# Fitting a nanobody to a bacterial DUF7768 domain-containing protein

The surface this nanobody covers is an isoleucine-rich strand at the end of the target chain, together with neighbouring helices and loops. The target is a bacterial DUF7768 domain-containing protein, possibly just one domain of it. All structures and binding outcomes here are computed, not measured.

Target sequence: MSVWHRGGAAGFIPAARKENKLAYICSPYRGNAYKRIRNIAYARHITRVALELGYTPIATHLYLPQILNDDIPAQRRRGLKAGKDILNTCGTIIIGAKYGISEGMASEIEAATGKDTIIII

Starting nanobody: EVQLVESGGGLVQPGGSLRLSCAASGFTDDNYVIAWFRQAPGKEREGVSGILVAGGLTYYADSVKGRFTISSDNAKNTVYLQMNSLRPEDTAVYYCARDAGTIVRAGNSRSYAYWGKGTLVTVSS

Structure prediction before any mutation:
């Protein structure tokens, strides 16, 4: 079901709609087979929490690695660029810190300077 | 019992520097967020900076980026805010705060359950 409204000057203006609700999900991905399964489950958990908080989450590491092989350098670079482009459109970064801050996460967090930041411990 | 004690406030001229300290005690957790907030007279309290003590993740308000640096000394359970290039608009009571649990919204005072009593910083000629 799609719920959207068009209004004139006095149209629909909910307070929550004035803010950019896109939230980039920053959590670990890489590791051995065990860590990858754990990290995917954690990313799904963080994404659910973001939905419950009223954000529209974007977790690129939940889908881009299904399309690009992260073990091939050129494909990893392309995936990282795509993630950064999406991050740049988000008003919020949500950082899942339970398993630490990886080098890739640190790079994303640096690129997110100025955005609203949520840390999930 | 959880306590946060700020120190290091004072009077400083524009362009000067101060280092604030937040000594934390009574915490048993290995990982938590400590943040600095400030409140100028007649203004709402605003977030300044924060740090996730294990992992070194930091954040800064736009108004202080490049001038303020947050750091932690985990052996002393102390978080520092180095404030450089101070301006009159930095005048405020500065509070340190510790997260309320699993979710921390940077700059949102409602994410924090434990608060110090504050230390006054005055930047004036």

Numbering is sequential along each chain. The nanobody's CDR3 loop runs beside the target strand, with Thr102, Val104 and Ala106 making backbone hydrogen bonds to target Ile121, Ile119 and Thr117, respectively. Each variant is built on and compared with the template, the best design so far. All mutations are in the nanobody.

## The paired strand and CDR2

What does Thr102→Phe + Val104→Met do? Predicted affinity is lower. Both original residues pair with the target backbone, whereas the variant has no reliable pose. Larger side chains may disturb that pairing, though neither mutation can be singled out.

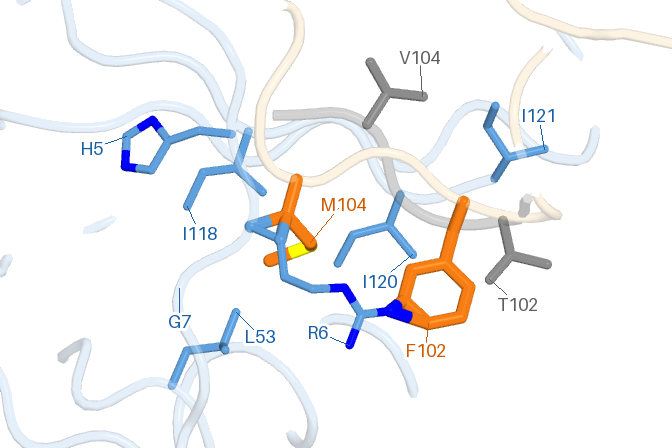
Thr102→Phe + Val104→Met near target Leu53, Ile118, Ile120 and Ile121, with old side chains gray, new ones orange and target residues blue. Dashes in these pictures mark polar contacts in a single prediction; the discussion ignores those that don't recur across predictions.

How does Leu52→Ile + Val104→Leu fare? It lowers predicted affinity. In the template, Leu52 of CDR2 grazes target Ala97 and Val104 bonds to target Ile119; the variant cannot be placed with confidence. Both replacements of Val104 remove its strand-favoring β-branch, a possible shared cause.

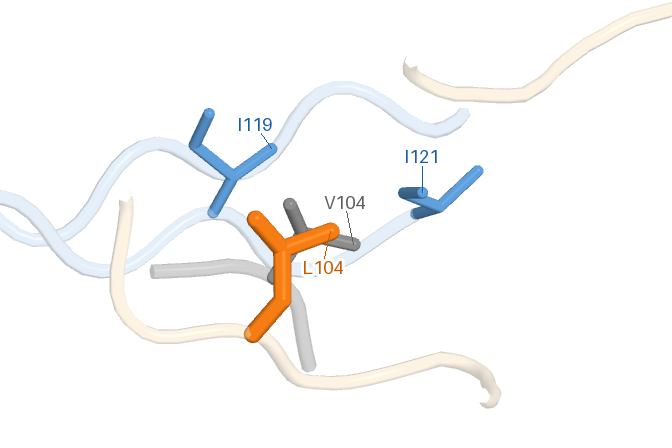
Val104→Leu beside target Ile119 and Ile121.

What follows from Leu57→Met + Ala106→His? Predicted affinity is about the same, and the template stays. Like leucine, Met57 in CDR2 rests against target Ile95, Ile109 and Ile119, preserving a hydrophobic match. His106 still meets target Thr117 but lacks alanine's backbone hydrogen bond.

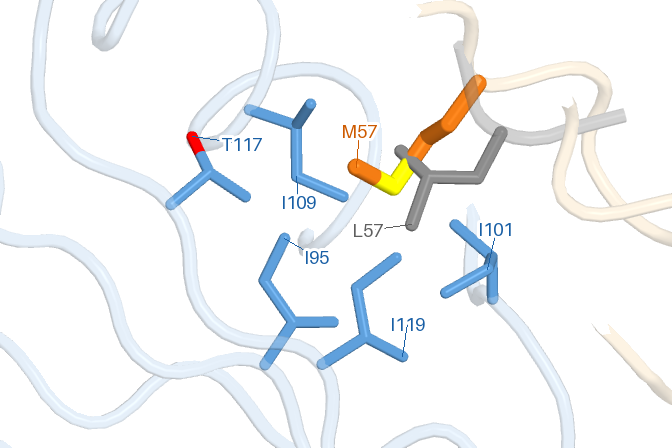
Leu57→Met among target Ile95, Ile101, Ile109 and Ile119.

And Leu52→Ile + Leu57→Asp? This pair has lower predicted affinity. Its position on the target is uncertain, so new contacts are unknown. Leu52 had only a light contact, but Leu57 lay among target isoleucines, where burying a charged aspartate would probably be costly.

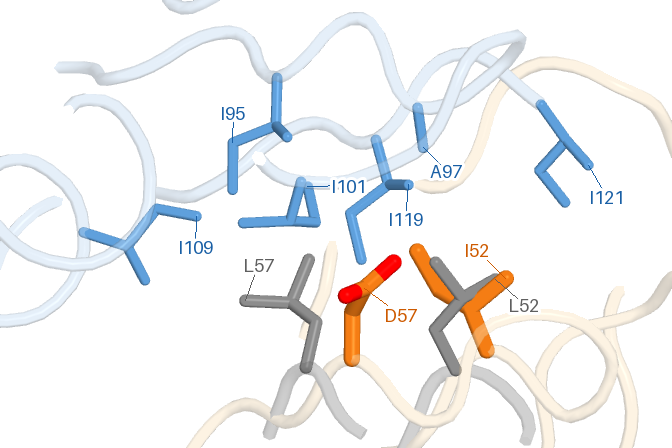
Leu52→Ile + Leu57→Asp with target Ile95, Ala97, Ile109 and Ile119.

## CDR3 along the strand and beyond

What happens with Arg105→Tyr + Arg110→Leu? Predicted affinity is much higher, and the variant becomes the template. Arg105 lay against target Ile118 and hydrogen-bonded to target Tyr55. Tyrosine keeps only the packing, and its ring may suit that nonpolar neighbour better. Neither residue at nanobody position 110 makes a lasting contact.

Elsewhere, nanobody Leu57 reaches target Ile101, nanobody Ile103 meets target Ile120, and framework Asp62 hydrogen-bonds to the backbone of target Gly114. The benefit may therefore be spread across the interface.

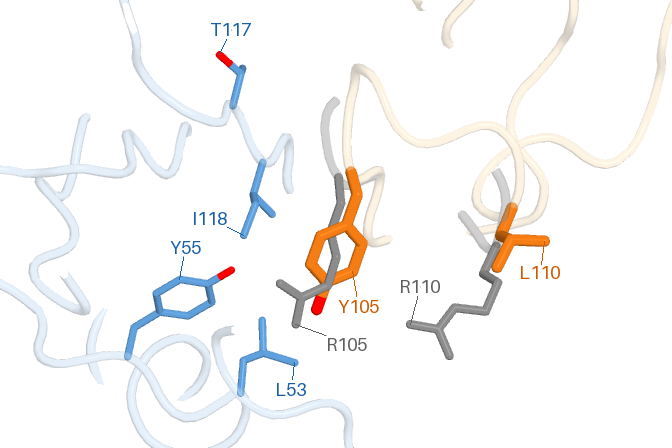
Arg105→Tyr + Arg110→Leu, shown with target Leu53, Tyr55, Thr117 and Ile118.

Where does Ala106→Gly + Leu110→Glu lead? To much lower predicted affinity. Ala106 offered target Thr117 both packing and a backbone bond, while Leu110 had no regular partner. No dependable pose emerges for the variant. Flexible glycine may loosen the strand pairing, although the added charge could also matter.

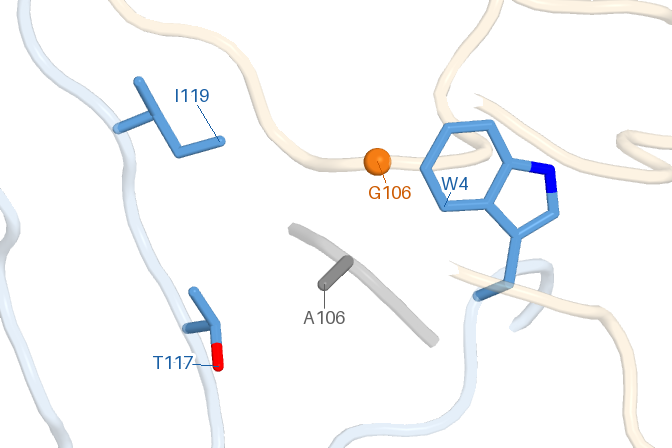
Ala106→Gly near target Trp4, Thr117 and Ile119.

## Around the target's terminal isoleucine

How does the template respond to Leu52→Phe + Thr58→Val? Its predicted affinity falls sharply. Leu52, which in this template sits against target Ile121, gives way to a ring against target Ala97. Val58 skims target Ile109, as threonine did. The nanobody shifts, bringing its Val104 against target Ile121, which suggests that phenylalanine is too bulky for the earlier fit.

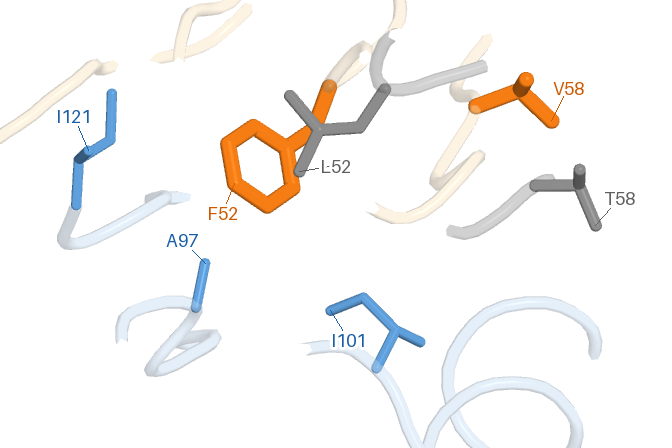
Leu52→Phe + Thr58→Val with target Ala97, Ile101 and Ile121.

What about Thr102→Ser + Leu110→Arg? Predicted affinity is higher, and both mutations are carried forward. Serine keeps the backbone bond to target Ile121, so that bond does not need threonine's methyl group. Unlike leucine, the restored Arg110 brushes target Ala10, Gly11 and Phe12. These faint contacts may help, but they do not establish which mutation is responsible.

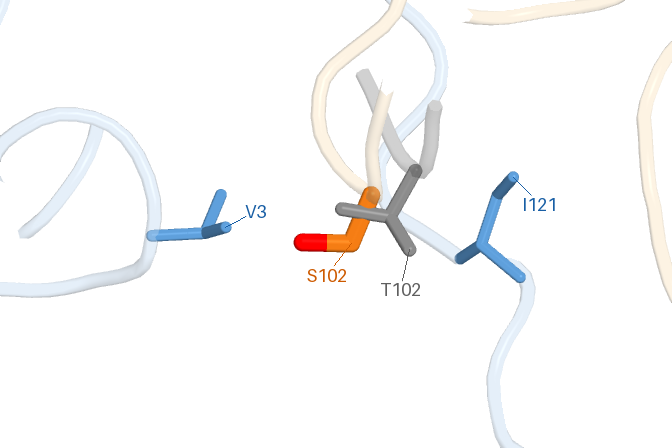
Thr102→Ser beside target Val3 and Ile121.

## The flanks of CDR3

What is the effect of Leu52→Phe + Arg110→Pro? The variant has far lower predicted affinity. Phe52 retains leucine's contact with target Ile121 and adds target Ala97, while Pro110 loses arginine's light contacts. The nanobody moves, and its Lys65 meets target Thr113. Both Phe52 variants shift, supporting the idea that the ring crowds this site.

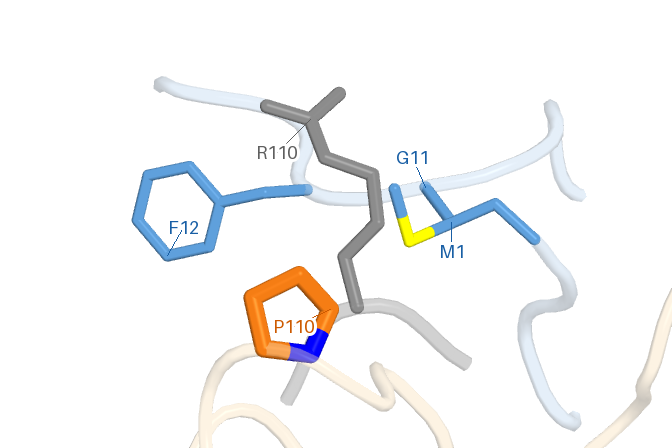
Arg110→Pro near target Met1, Gly11 and Phe12.

How does Asp99→Phe + Arg110→Tyr turn out? Predicted affinity drops steeply. In the template, Asp99 just reaches target Ile121, and Arg110 skims target residues 10 to 12. The variant has no trustworthy pose. Aromatic rings may fit these margins poorly, but such light contacts hardly explain the size of the loss.

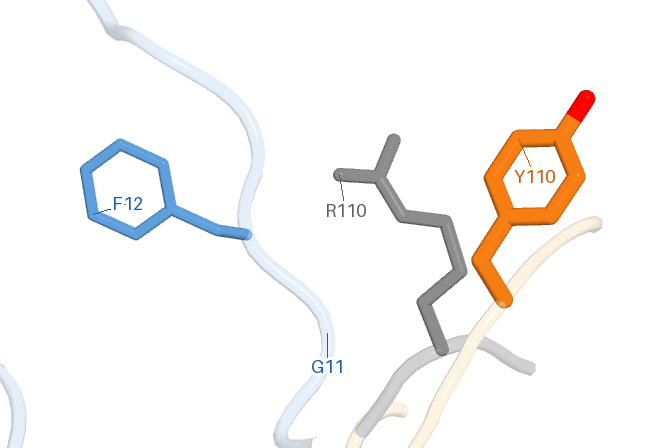
Arg110→Tyr near target Gly11 and Phe12, with the variant superimposed on the template's pose.

What comes of Gly101→Tyr + Ser111→Asn? Predicted affinity is much lower. Gly101 lightly touched target Ile121, as Ser111 did target Ala10, and the variant's placement is unresolved. Glycine may permit a loop shape or close approach that tyrosine cannot.

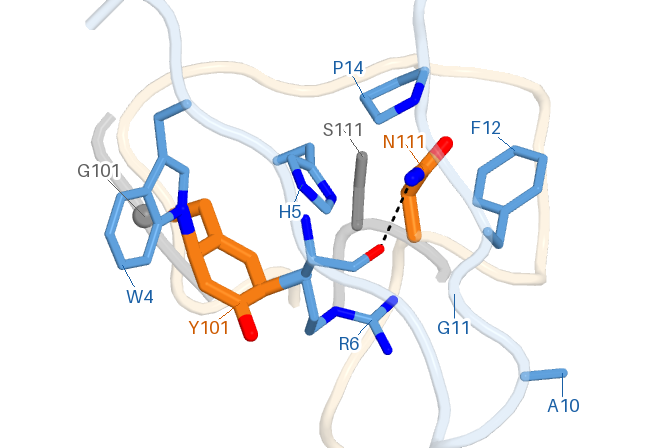
Gly101→Tyr + Ser111→Asn with target Trp4, His5, Arg6, Ala10 and Phe12.

And Asp99→Asn + Ser109→Pro? This pair raises predicted affinity and gives the new template. The contacts do not explain why: Asn99 grazes target Ile121 as aspartate did, and neither serine nor proline at position 109 steadily engages the target. Removing a charge or stiffening CDR3 might favor the bound shape.

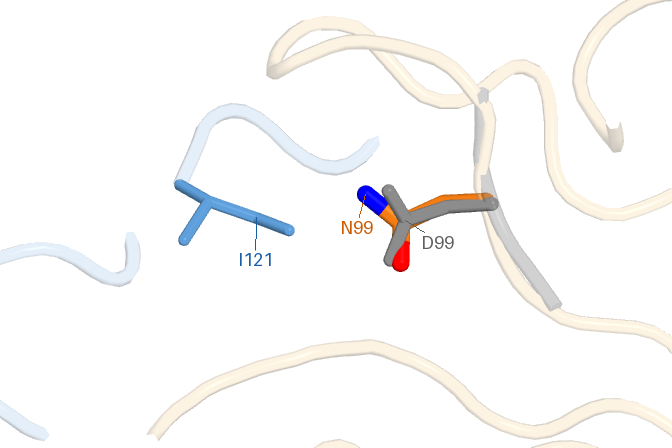
Asp99→Asn beside target Ile121.

## The isoleucine patch and its rim

What does Ala106→Tyr + Asn108→Arg bring? A large fall in predicted affinity. Tyr106 preserves alanine's backbone bond and packing with target Thr117, and Arg108 brushes target Tyr55 where asparagine had no steady partner. Nanobody Tyr59 also gains contact with target Ile95 and Thr117. However, Leu57 loses target Ile119, and Asp62 loses its bond to target Gly114. Added bulk in CDR3 may thus unsettle distant contacts.

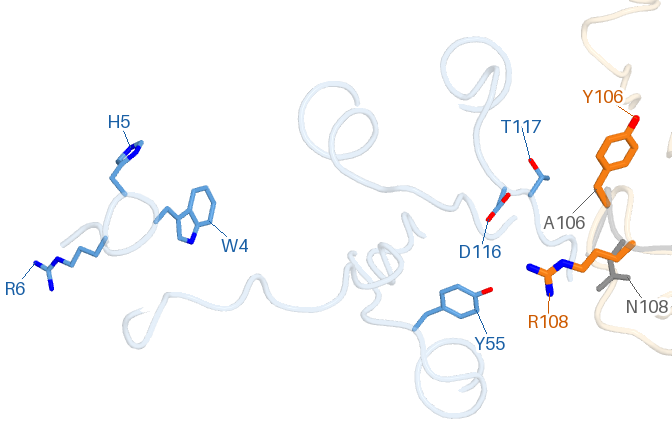
Ala106→Tyr + Asn108→Arg near target Trp4, Tyr55, Asp116 and Thr117.

How does Leu52→Ile + Pro109→Lys compare? Its predicted affinity is lower. Ile52 packs against target Ile119 instead of Ile121, and Lys109, like proline, has no lasting contact. Nanobody Lys65 gains a hydrogen bond to target Thr113, while Asp62 loses its bond to target Gly114. Either the altered packing or a more flexible CDR3 could contribute.

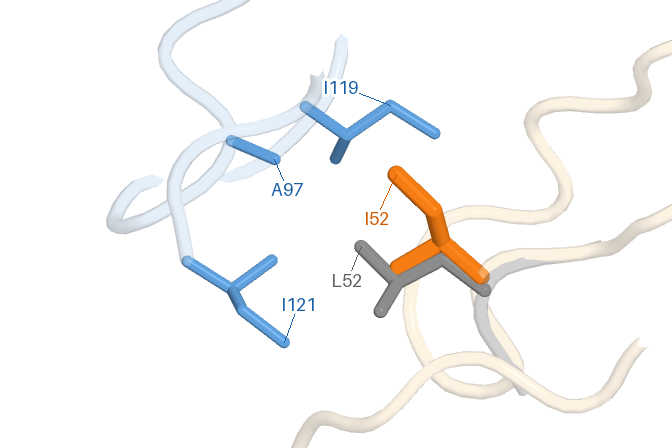
Leu52→Ile with target Ala97, Ile119 and Ile121.

What results from Leu57→Met + Asn99→Ile? Predicted affinity is far lower, for reasons the contacts do not reveal. Met57 keeps leucine's partners, target Ile95, Ile101, Ile109 and Ile119, and Ile99 still only grazes target Ile121. Because Met57 appeared in a neutral variant earlier, the nonpolar side chain at position 99 is the likelier cause.

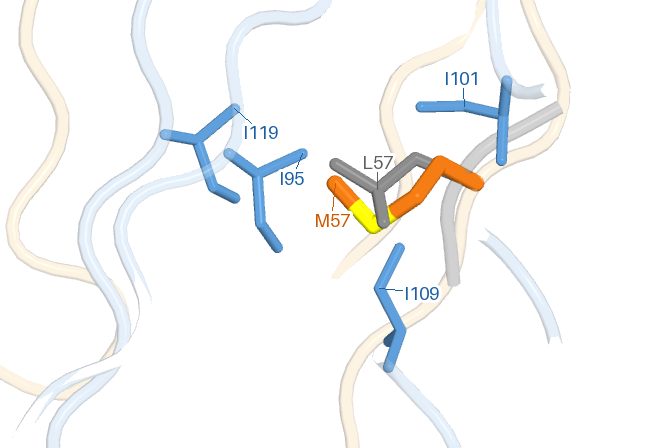
Leu57→Met against target Ile95, Ile101, Ile109 and Ile119.

## The whole interface

The best design overall carries Asp99→Asn + Thr102→Ser + Arg105→Tyr + Ser109→Pro. Its predicted affinity is much higher than the starting nanobody's, and its interface is modelled with confidence.

Final nanobody: EVQLVESGGGLVQPGGSLRLSCAASGFTDDNYVIAWFRQAPGKEREGVSGILVAGGLTYYADSVKGRFTISSDNAKNTVYLQMNSLRPEDTAVYYCARNAGSIVYAGNPRSYAYWGKGTLVTVSS

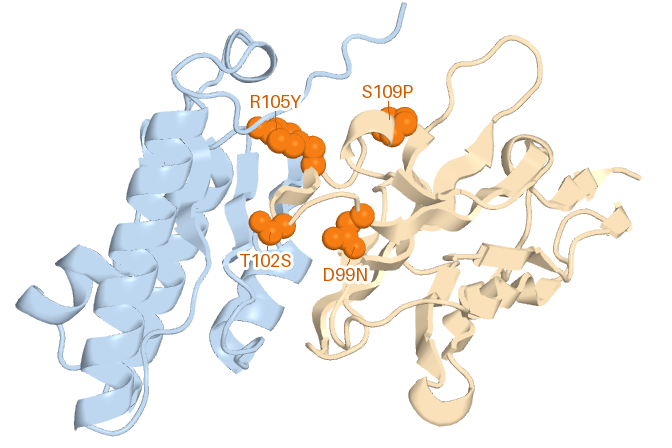
The final complex, with the target pale blue, the nanobody pale orange and side chains that differ from the start as orange spheres.

The predictions favor a CDR3 that pairs its backbone with target Thr117, Ile119 and Ile121, using compact residues: serine at 102, valine at 104 and alanine at 106. They also favor tyrosine at 105 against target Ile118. In CDR2, leucines at 52 and 57, joined by Tyr59, cover the target's isoleucines, while framework Asp62 contacts target Thr113 and bonds to the backbone of target Gly114. On the flanks of CDR3, the preferred combination is Asn99, Gly101, Pro109 and Arg110.

Because mutations came in pairs, these single-position preferences remain inferences. The predictions argue against a charge at nanobody position 57, phenylalanine or isoleucine at 52, large nonpolar or aromatic side chains at 99, 101 and 102, longer ones at 104, and glycine or tyrosine at 106.